User: The target is the ferredoxin component of carbazole 1,9a-dioxygenase: MSMTKVYDINVTLDGEELHFQMNEDATNIVDAAFEAGITLPSSCRSGSCCTCRALVTEGEVVMETNMALDDDEVEEGYTLSCQARPVTGSVSLDFDAD

The starting binder is this antibody Fv: VH: EVQLVESGGGLIQPGGSLRLSCAASGLTSDINYMSWVRQAPGKGLEWVSVILSNGKIYYADSVKGRFTISRDNSKNTLYLQMNSLRAEDTAVYYCAREFRSDNSWGQGTLVTVSS VL: DIQMTQSPSSLSASVGDRVTITCQASQDISRHLNWYQQKPGKAPKLLIYDATRLQTGVPSRFSGSGSGTDFTFTISSLQPEDIATYYCQQDDKLPYTFGQGTRLEIK

The predicted pose of the binder on its target:
Amino acid sequence: MSMTKVYDINVTLDGEELHFQMNEDATNIVDAAFEAGITLPSSCRSGSCCTCRALVTEGEVVMETNMALDDDEVEEGYTLSCQARPVTGSVSLDFDAD
Amino acid sequence: EVQLVESGGGLIQPGGSLRLSCAASGLTSDINYMSWVRQAPGKGLEWVSVILSNGKIYYADSVKGRFTISRDNSKNTLYLQMNSLRAEDTAVYYCAREFRSDNSWGQGTLVTVSS
Amino acid sequence: DIQMTQSPSSLSASVGDRVTITCQASQDISRHLNWYQQKPGKAPKLLIYDATRLQTGVPSRFSGSGSGTDFTFTISSLQPEDIATYYCQQDDKLPYTFGQGTRLEIK
């Protein structure tokens, strides 16, 4: 039996709509996607590049480390998905946004 | 075991201010992901505000601009500064750690706003 | 904001009865719904999270079901200590919101 909350993560990537579930103890959204069989863009995974950058279109996330996004980008709703964990039960990320 | 104890409630006239405190003990990490929830006498629960682990803050529309949530990690204490109080703010105020399965609530502190 | 509507507002039941309380969300919240128990003069206590999962230490007579917009909370065999007000709460999107509550009494 699991004692942990599960989050619903929706992703727009290359015009596709993808969905997976993420356990509250997962490290970040990119790793949770991988465990669900979904490959999201990622490179440095340290927060120093923008490869995993996505726009949060629904819900809220928090980043452990952010060295690549400026304050304006964060205020607009961008996150580094390789550093991000959900706060709200549902989160939507748009990797196709620019 | 996490324990939360609220204080600072009392009787205040409309337009007045109060500061509520929530002392936390038994935390294995810094005080984070903490919220205030209130309950008017004989009424249901109303979520008021949350402070996230990264310091980001959200408020219910009914209190925006009048209430300020803050924390002091060195004292493991959450605060709610309530300004411009109104009669409808009369309630028991709970602090809560609503972090997934780590769900803990204090016993509440009563705020009465009355002439 | 997501509105949560509970039914009934109150009910009376006998010890041993099966009790059912429903909660409806104004929009799809997946399974991001919690059930709280609040006894008079006490803080709310989380019983069920993610619509169906029992919190640690909660008796197995309590259960939850549903997803999307329609949710059900069940006590399989009512006990005297279950007298309380029960609330649903969504944590799908901020601001989190509660149902208006259901007062449960023993006949």
């Amino acid at each position: 039996m699991s004692m942990t909350k599960v989050y619903d993560i929706n992703v727009t990537l290359d015009g596709e709509e993808l969905h997976f579930q993420m356990n509250e103890d997962a490290t970040n959204i990119v790793d949770a996607a991988f465990e669900a069989g979904i490959t999201l863009p990622s490179s440095c995974r340290s927060g120093s590049c923008c490869t995993c950058r996505a726009l949060v279109t629904e819900g809220e996330v928090v980043m452990e480390t952010n060295m690549a996004l400026d304050d304006d980008e964060v205020e607009e709703g961008y996150t580094l998905s390789c550093q991000a964990r959900p706060v709200t039960g549902s989160v939507s990320l748009d990797f196709d946004a620019d | 075991e996490v324990q939360l104890v609220e204080s600072g409630g009392g009787l205040i006239q409309p337009g007045g201010s109060l500061r509520l405190s929530c002392a936390a003990s038994g935390l294995t990490s810094d005080i984070n992901y903490m919220s205030w929830v209130r309950q008017a006498p004989g009424k249901g629960l109303e979520w008021v505000s949350v402070i996230l682990s990264n310091g980001k803050i959200y408020y219910a529309d009914s209190v925006k601009g009048r209430f300020t949530i803050s924390r002091d990690n060195s004292k493991n204490t959450l605060y709610l500064q309530m300004n411009s109080l109104r009669a409808e703010d009369t309630a028991v105020y709970y602090c809560a750690r609503e972090f997934r399965s780590d769900n803990s609530w204090g016993q509440g502190t009563l705020v009465t706003v009355s002439s | 904001d997501i509105q949560m509507t509970q039914s009934p507002s109150s009910l009376s039941a006998s010890v041993g009865d099966r009790v059912t309380i429903t909660c409806q969300a104004s929009q799809d919240i997946s399974r991001h719904l919690n059930w709280y128990q609040q006894k008079p003069g006490k803080a709310p206590k989380l019983l069920i999270y993610d619509a169906t999962r029992l919190q640690t230490g909660v008796p197995s007579r309590f259960s939850g079901s549903g997803s999307g917009t329609d949710f059900t909370f069940t006590i399989s065999s009512l006990q005297p200590e279950d007298i309380a007000t029960y609330y649903c709460q969504q944590d799908d999107k901020l601001p989190y919101t509660f149902g208006q509550g259901t007062r449960l009494e023993i006949k």

Where do they meet?

Expert: The site includes target strand residues Val6 to Asp8, Glu58, Val62 and Ser90, and loop residues Met3 to Lys5, Glu24, Glu60 and Val87 to Gly89. Antibody residues are prefixed H: or L: and numbered sequentially along each chain; target residues have no prefix. All structures and binding outcomes here are computed predictions, not measurements.

User: In CDR-L2, L:Asp50 packs against Lys5, forms a salt bridge with it and hydrogen-bonds to the Val6 backbone. What does L:D50N do?

Expert: It is predicted to strengthen binding and becomes the reference. Asparagine gives up the salt bridge but keeps the other contacts, while L:Tyr49 gains packing on Thr4 and L:Arg53 bonds to the Thr4 backbone. Lys5 already pairs with L:Asp91, so a second charge may be unnecessary, and a neutral amide may sit more easily beside the backbone.

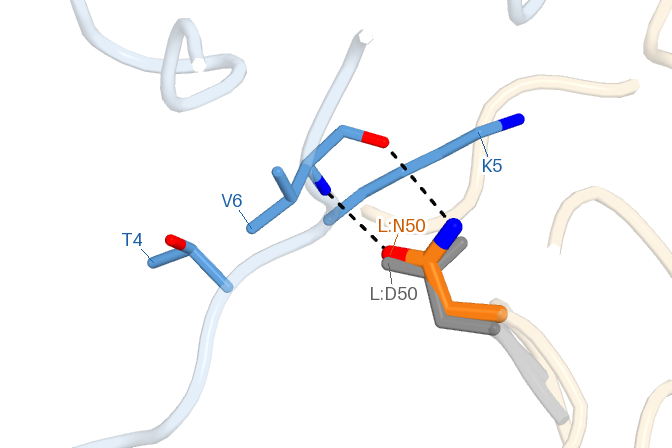
L:D50N beside Thr4, Lys5 and Val6, with the old side chain gray, the new one orange and target residues blue. In every panel, a dashed line is a polar contact in that particular model; a bond that most other predictions lack is treated as absent in the text.

User: L:His32 in CDR-L1 lies against Tyr7 and Gly89, hydrogen-bonding to Asp8 and the Gly89 backbone. How does L:H32F fare?

Expert: The predicted effect is strongly negative. Phenylalanine packs against Tyr7, Asp8 and Gly89 but makes neither hydrogen bond, and packing on Thr4, Lys5 and Val87 is lost elsewhere. A larger, nonpolar ring probably suits this polar spot poorly.

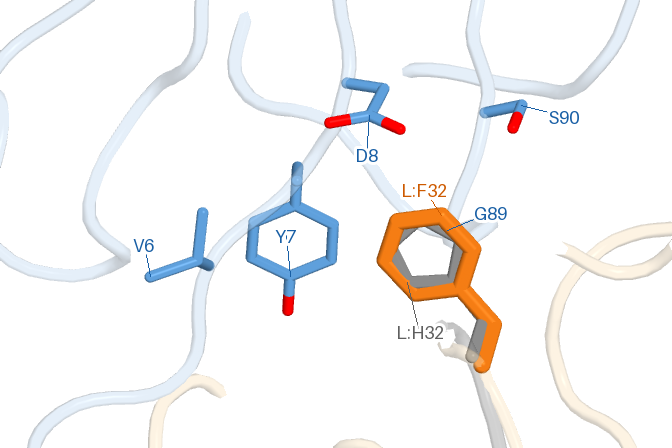
L:H32F with Val6 to Asp8, Gly89 and Ser90.

User: What about H:R100N? That CDR-H3 arginine rests on Lys5 and forms a salt bridge with Glu24.

Expert: It is predicted to be harmless but no help, so the reference stays. Asparagine only grazes Tyr7 and Glu24, and H:Leu52 loses contact with Val62. However, H:Ser101 now hydrogen-bonds to Glu24, perhaps making up for the salt bridge.

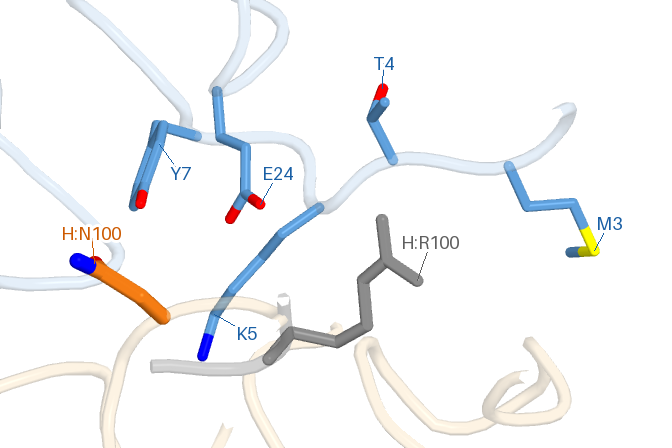
H:R100N with Met3 to Lys5, Tyr7 and Glu24.

User: L:Leu94 in CDR-L3 packs against Glu60 and Thr88. What happens with L:L94A?

Expert: This variant is expected to be a much weaker binder. It cannot be placed reliably on the target, so its contacts are unknown. A methyl group is presumably too small to replace leucine's nonpolar surface.

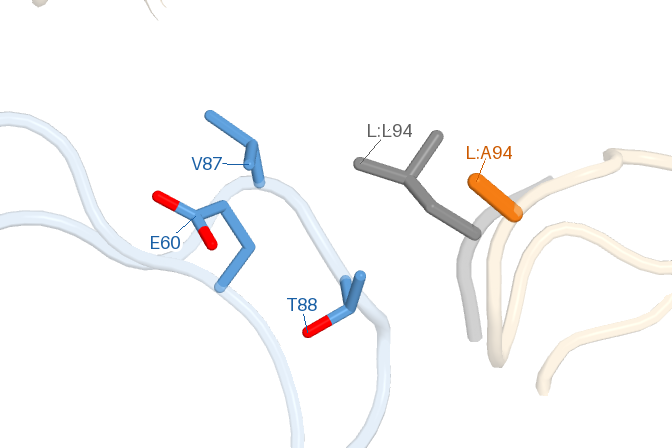
L:L94A laid onto the earlier design's pose, with Glu60, Val87 and Thr88.

User: And L:H32I, replacing the histidine that bonds to Asp8 and Gly89?

Expert: It is predicted to be very harmful, and no dependable pose emerges. Isoleucine is branched and has no polar side-chain atoms, so it likely reproduces neither the flat ring nor its bonds.

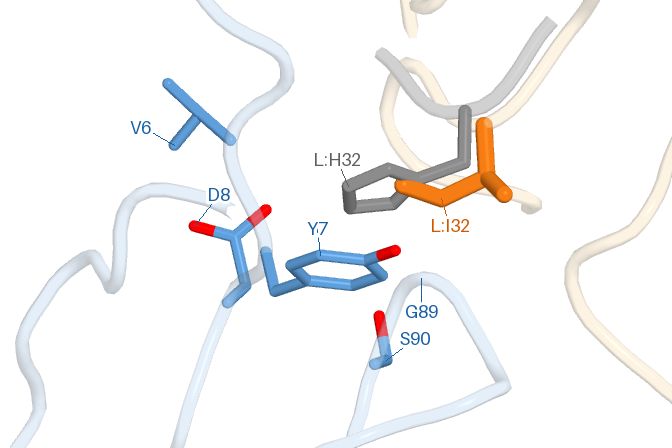
L:H32I laid onto the earlier design's pose, with Val6 to Asp8, Gly89 and Ser90.

User: L:Tyr96 in CDR-L3 hydrogen-bonds to the Val87 backbone. What comes of L:Y96F?

Expert: The mutation is predicted to be helpful and joins L:D50N in the reference. The hydrogen bond goes with the hydroxyl, the ring now packs against Thr88, and H:Leu52 loses contact with Val62. The hydroxyl's bond may not have repaid the cost of burying it, leaving a plain ring the better fit.

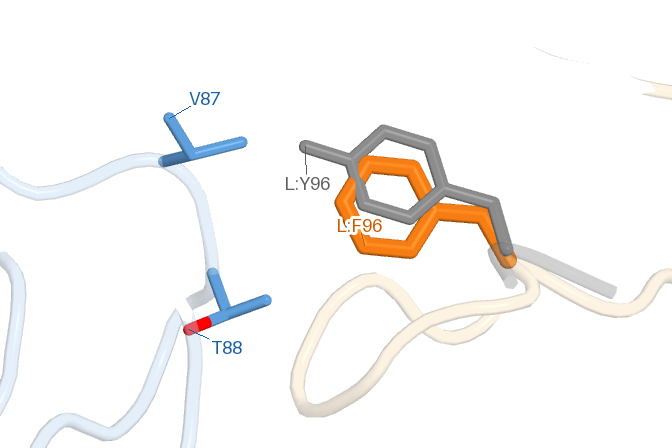
L:Y96F with Val87 and Thr88.

User: In this reference, L:His32 has the same contacts with Tyr7, Asp8 and Gly89. What does L:H32F do here?

Expert: It is predicted to weaken binding, though less sharply than before. The ring again packs against all three without hydrogen-bonding. L:Phe96 gains contact with Val87, which apparently does not cover the loss.

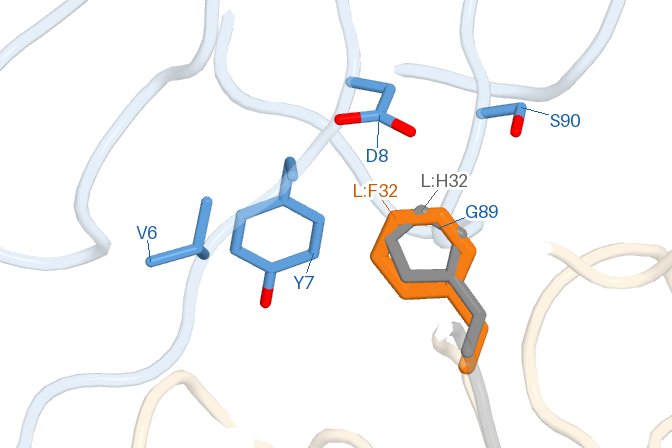
L:H32F with Val6 to Asp8, Gly89 and Ser90.

User: H:Ser101 in CDR-H3 just brushes Glu24. Does H:S101T matter?

Expert: The predicted effect is neutral, and the reference stands. Threonine is equally marginal to Glu24, so its extra methyl seems to find nothing to engage.

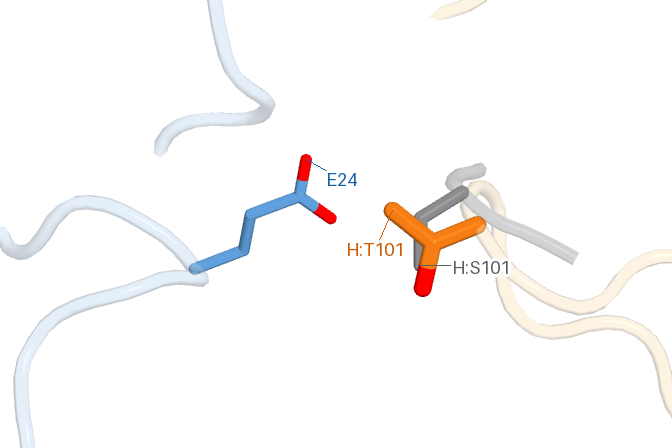
H:S101T with Glu24.

User: How about H:S53N in CDR-H2, where the serine hardly reaches Val62?

Expert: Predicted binding is about the same, so it is not carried forward. Asparagine does pack against Val62, but a polar amide probably gains little from a nonpolar side chain.

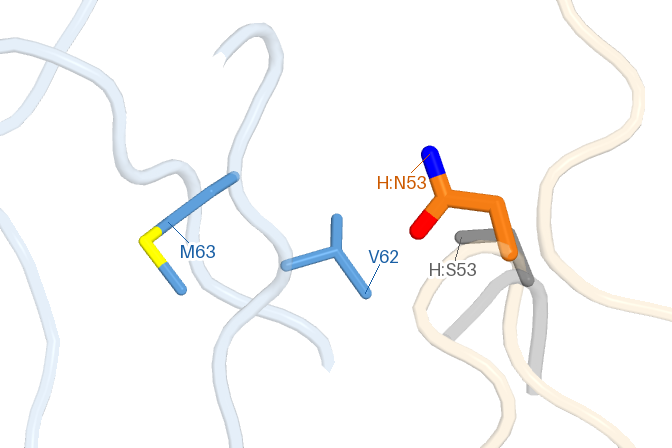
H:S53N with Val62 and Met63.

User: L:Asp92 in CDR-L3 makes backbone-to-backbone hydrogen bonds with Gly89 and Ser90, and its side chain bonds to both the backbone and hydroxyl of Ser90. What about L:D92H?

Expert: A weaker binder is expected. The backbone pairing survives and L:Phe96 picks up Val87, but histidine merely rests against Ser90. Losing the carboxylate's hydrogen bonds is the likely cost.

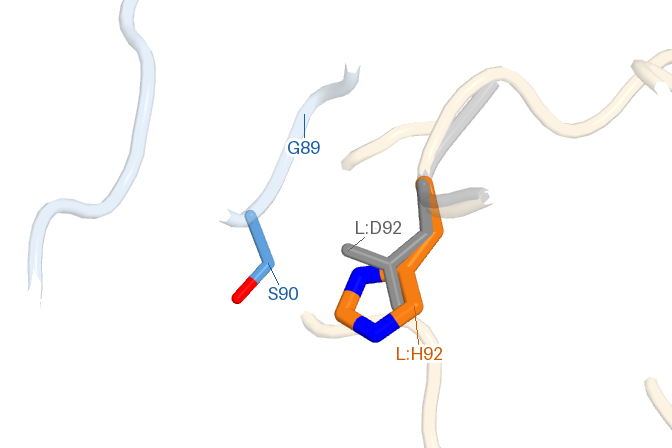
L:D92H with Gly89 and Ser90.

User: And L:D92E, at that same aspartate bonded to Gly89 and Ser90?

Expert: This one is predicted to be harmless, with no gain to displace the reference. Glutamate loses the backbone pairing with Ser90 but keeps the one with Gly89, along with the side-chain bonds to Ser90. That suggests the carboxylate matters more than its exact reach.

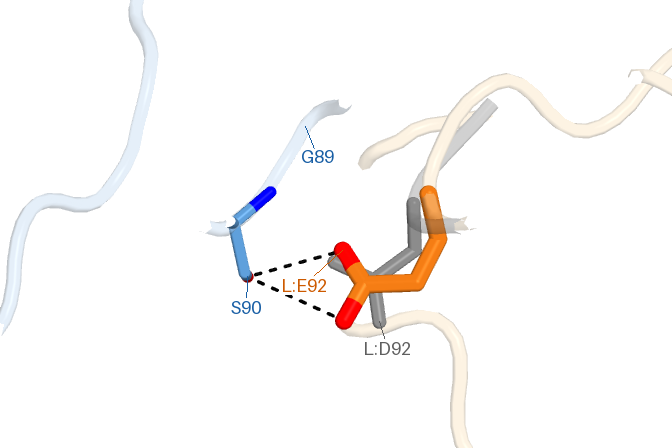
L:D92E with Gly89 and Ser90.

User: What does L:H32Y do to the histidine's place among Tyr7, Asp8 and Gly89?

Expert: It is predicted to weaken binding greatly. Yet tyrosine packs against all three and hydrogen-bonds to the Asp8 side chain and the Asp8 and Gly89 backbones. Elsewhere, L:Lys93 gains a salt bridge with Glu58 and L:Phe96 touches Val87, while L:Ser30 loses its bond to Asp8. The contacts do not readily explain so large a drop. Perhaps the bigger ring disturbs the fit, in which case histidine's size matters as well as its polarity.

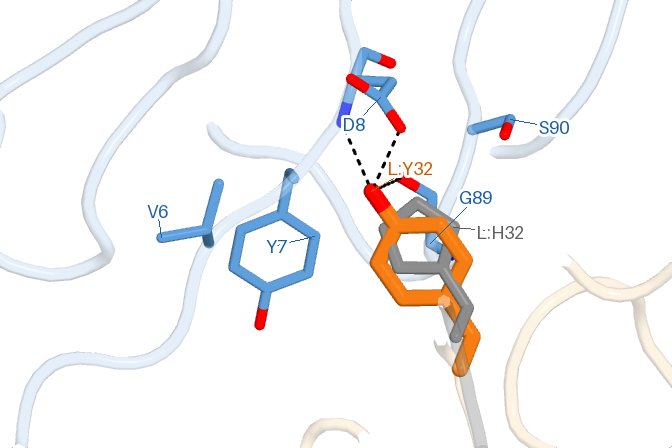
L:H32Y with Val6 to Asp8, Gly89 and Ser90.

User: How does L:D92Y compare, replacing the aspartate that bonds to Gly89 and Ser90?

Expert: The predicted effect is negative. Tyrosine keeps the backbone pairing with Gly89 but only packs against Ser90, and L:Phe96 again reaches Val87. As with histidine, a ring seems a poor substitute for the carboxylate's hydrogen bonds.

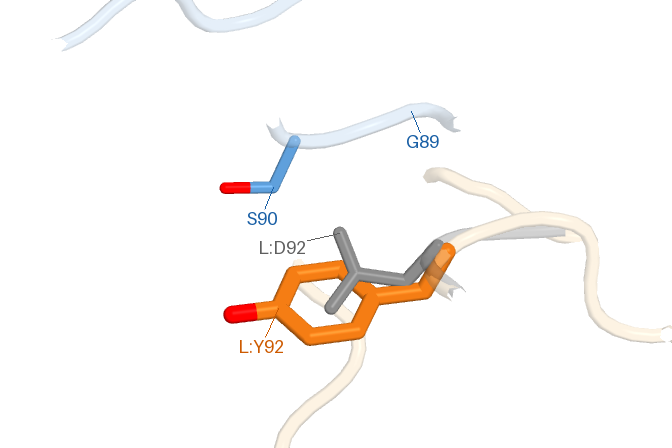
L:D92Y with Gly89 and Ser90.

User: L:Thr56 in CDR-L2 has no lasting contact with the target. What about L:T56S?

Expert: No real change in binding is predicted, and the reference is kept. Serine makes no consistent contact either, as befits a position outside the interface.

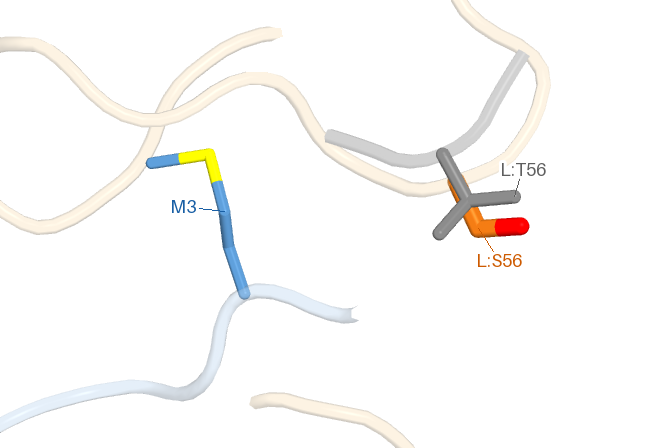
L:T56S with Met3.

User: L:Leu94 packs against Thr88 in the current reference. What does L:L94Q do?

Expert: The variant is expected to be a far weaker binder. Glutamine only skims Gly59, Glu60 and Thr88, and L:Asn50 loses its packing on Lys5. Together with alanine, this suggests the position needs both bulk and nonpolar character.

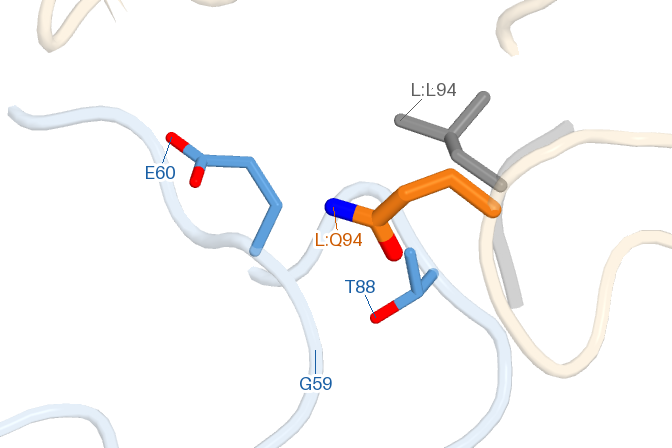
L:L94Q with Gly59, Glu60 and Thr88.

User: And L:H32R, in place of the histidine that touches Tyr7 and bonds to Asp8 and Gly89?

Expert: It is predicted to be severely harmful, with no trustworthy pose to inspect. Although arginine could in principle pair with Asp8, it is probably too long for a space that suits a compact ring.

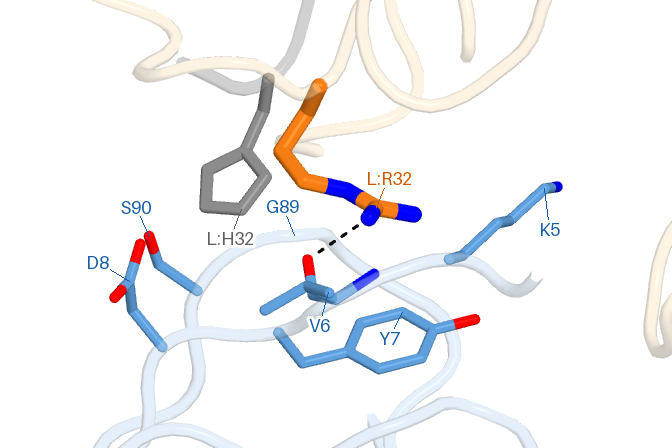
L:H32R with Lys5 to Asp8, Gly89 and Ser90.

User: Which design is best overall?

Expert: The one carrying L:D50N+L:Y96F, which is expected to be a much stronger binder than the start and has a confidently modelled interface: VH: EVQLVESGGGLIQPGGSLRLSCAASGLTSDINYMSWVRQAPGKGLEWVSVILSNGKIYYADSVKGRFTISRDNSKNTLYLQMNSLRAEDTAVYYCAREFRSDNSWGQGTLVTVSS VL: DIQMTQSPSSLSASVGDRVTITCQASQDISRHLNWYQQKPGKAPKLLIYNATRLQTGVPSRFSGSGSGTDFTFTISSLQPEDIATYYCQQDDKLPFTFGQGTRLEIK

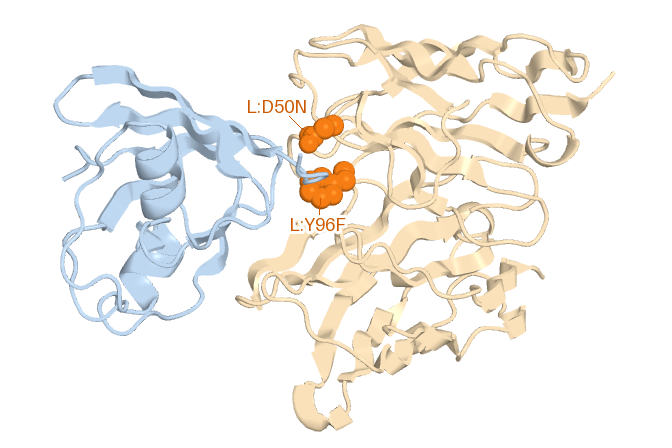
The final complex, with the target pale blue, the binder pale orange and the side chains changed by L:D50N+L:Y96F as orange spheres.

User: So what does this target want from a binder?

Expert: The predictions favor a close light-chain fit against Met3 to Asp8 and Val87 to Ser90. They favor histidine at L:32, bonded to Asp8 and Gly89, and a carboxylate at L:92 for Ser90. Thr88 is best met by nonpolar side chains, leucine at L:94 and phenylalanine at L:96. Beside Lys5 and Val6, neutral asparagine is preferred to aspartate at L:50, with L:Asp91 supplying the salt bridge.

On the heavy chain, H:Lys56 and H:Tyr58 engage Glu60 and H:Tyr33 covers Val87, though these contacts are untested. H:53, H:100, H:101 and L:56 tolerate the substitutions tried without gaining from them.

The predictions argue against larger or nonpolar replacements for L:His32, rings at L:92, and small or polar residues at L:94. They also caution against judging by polar bonds alone, since each favorable mutation gives one up.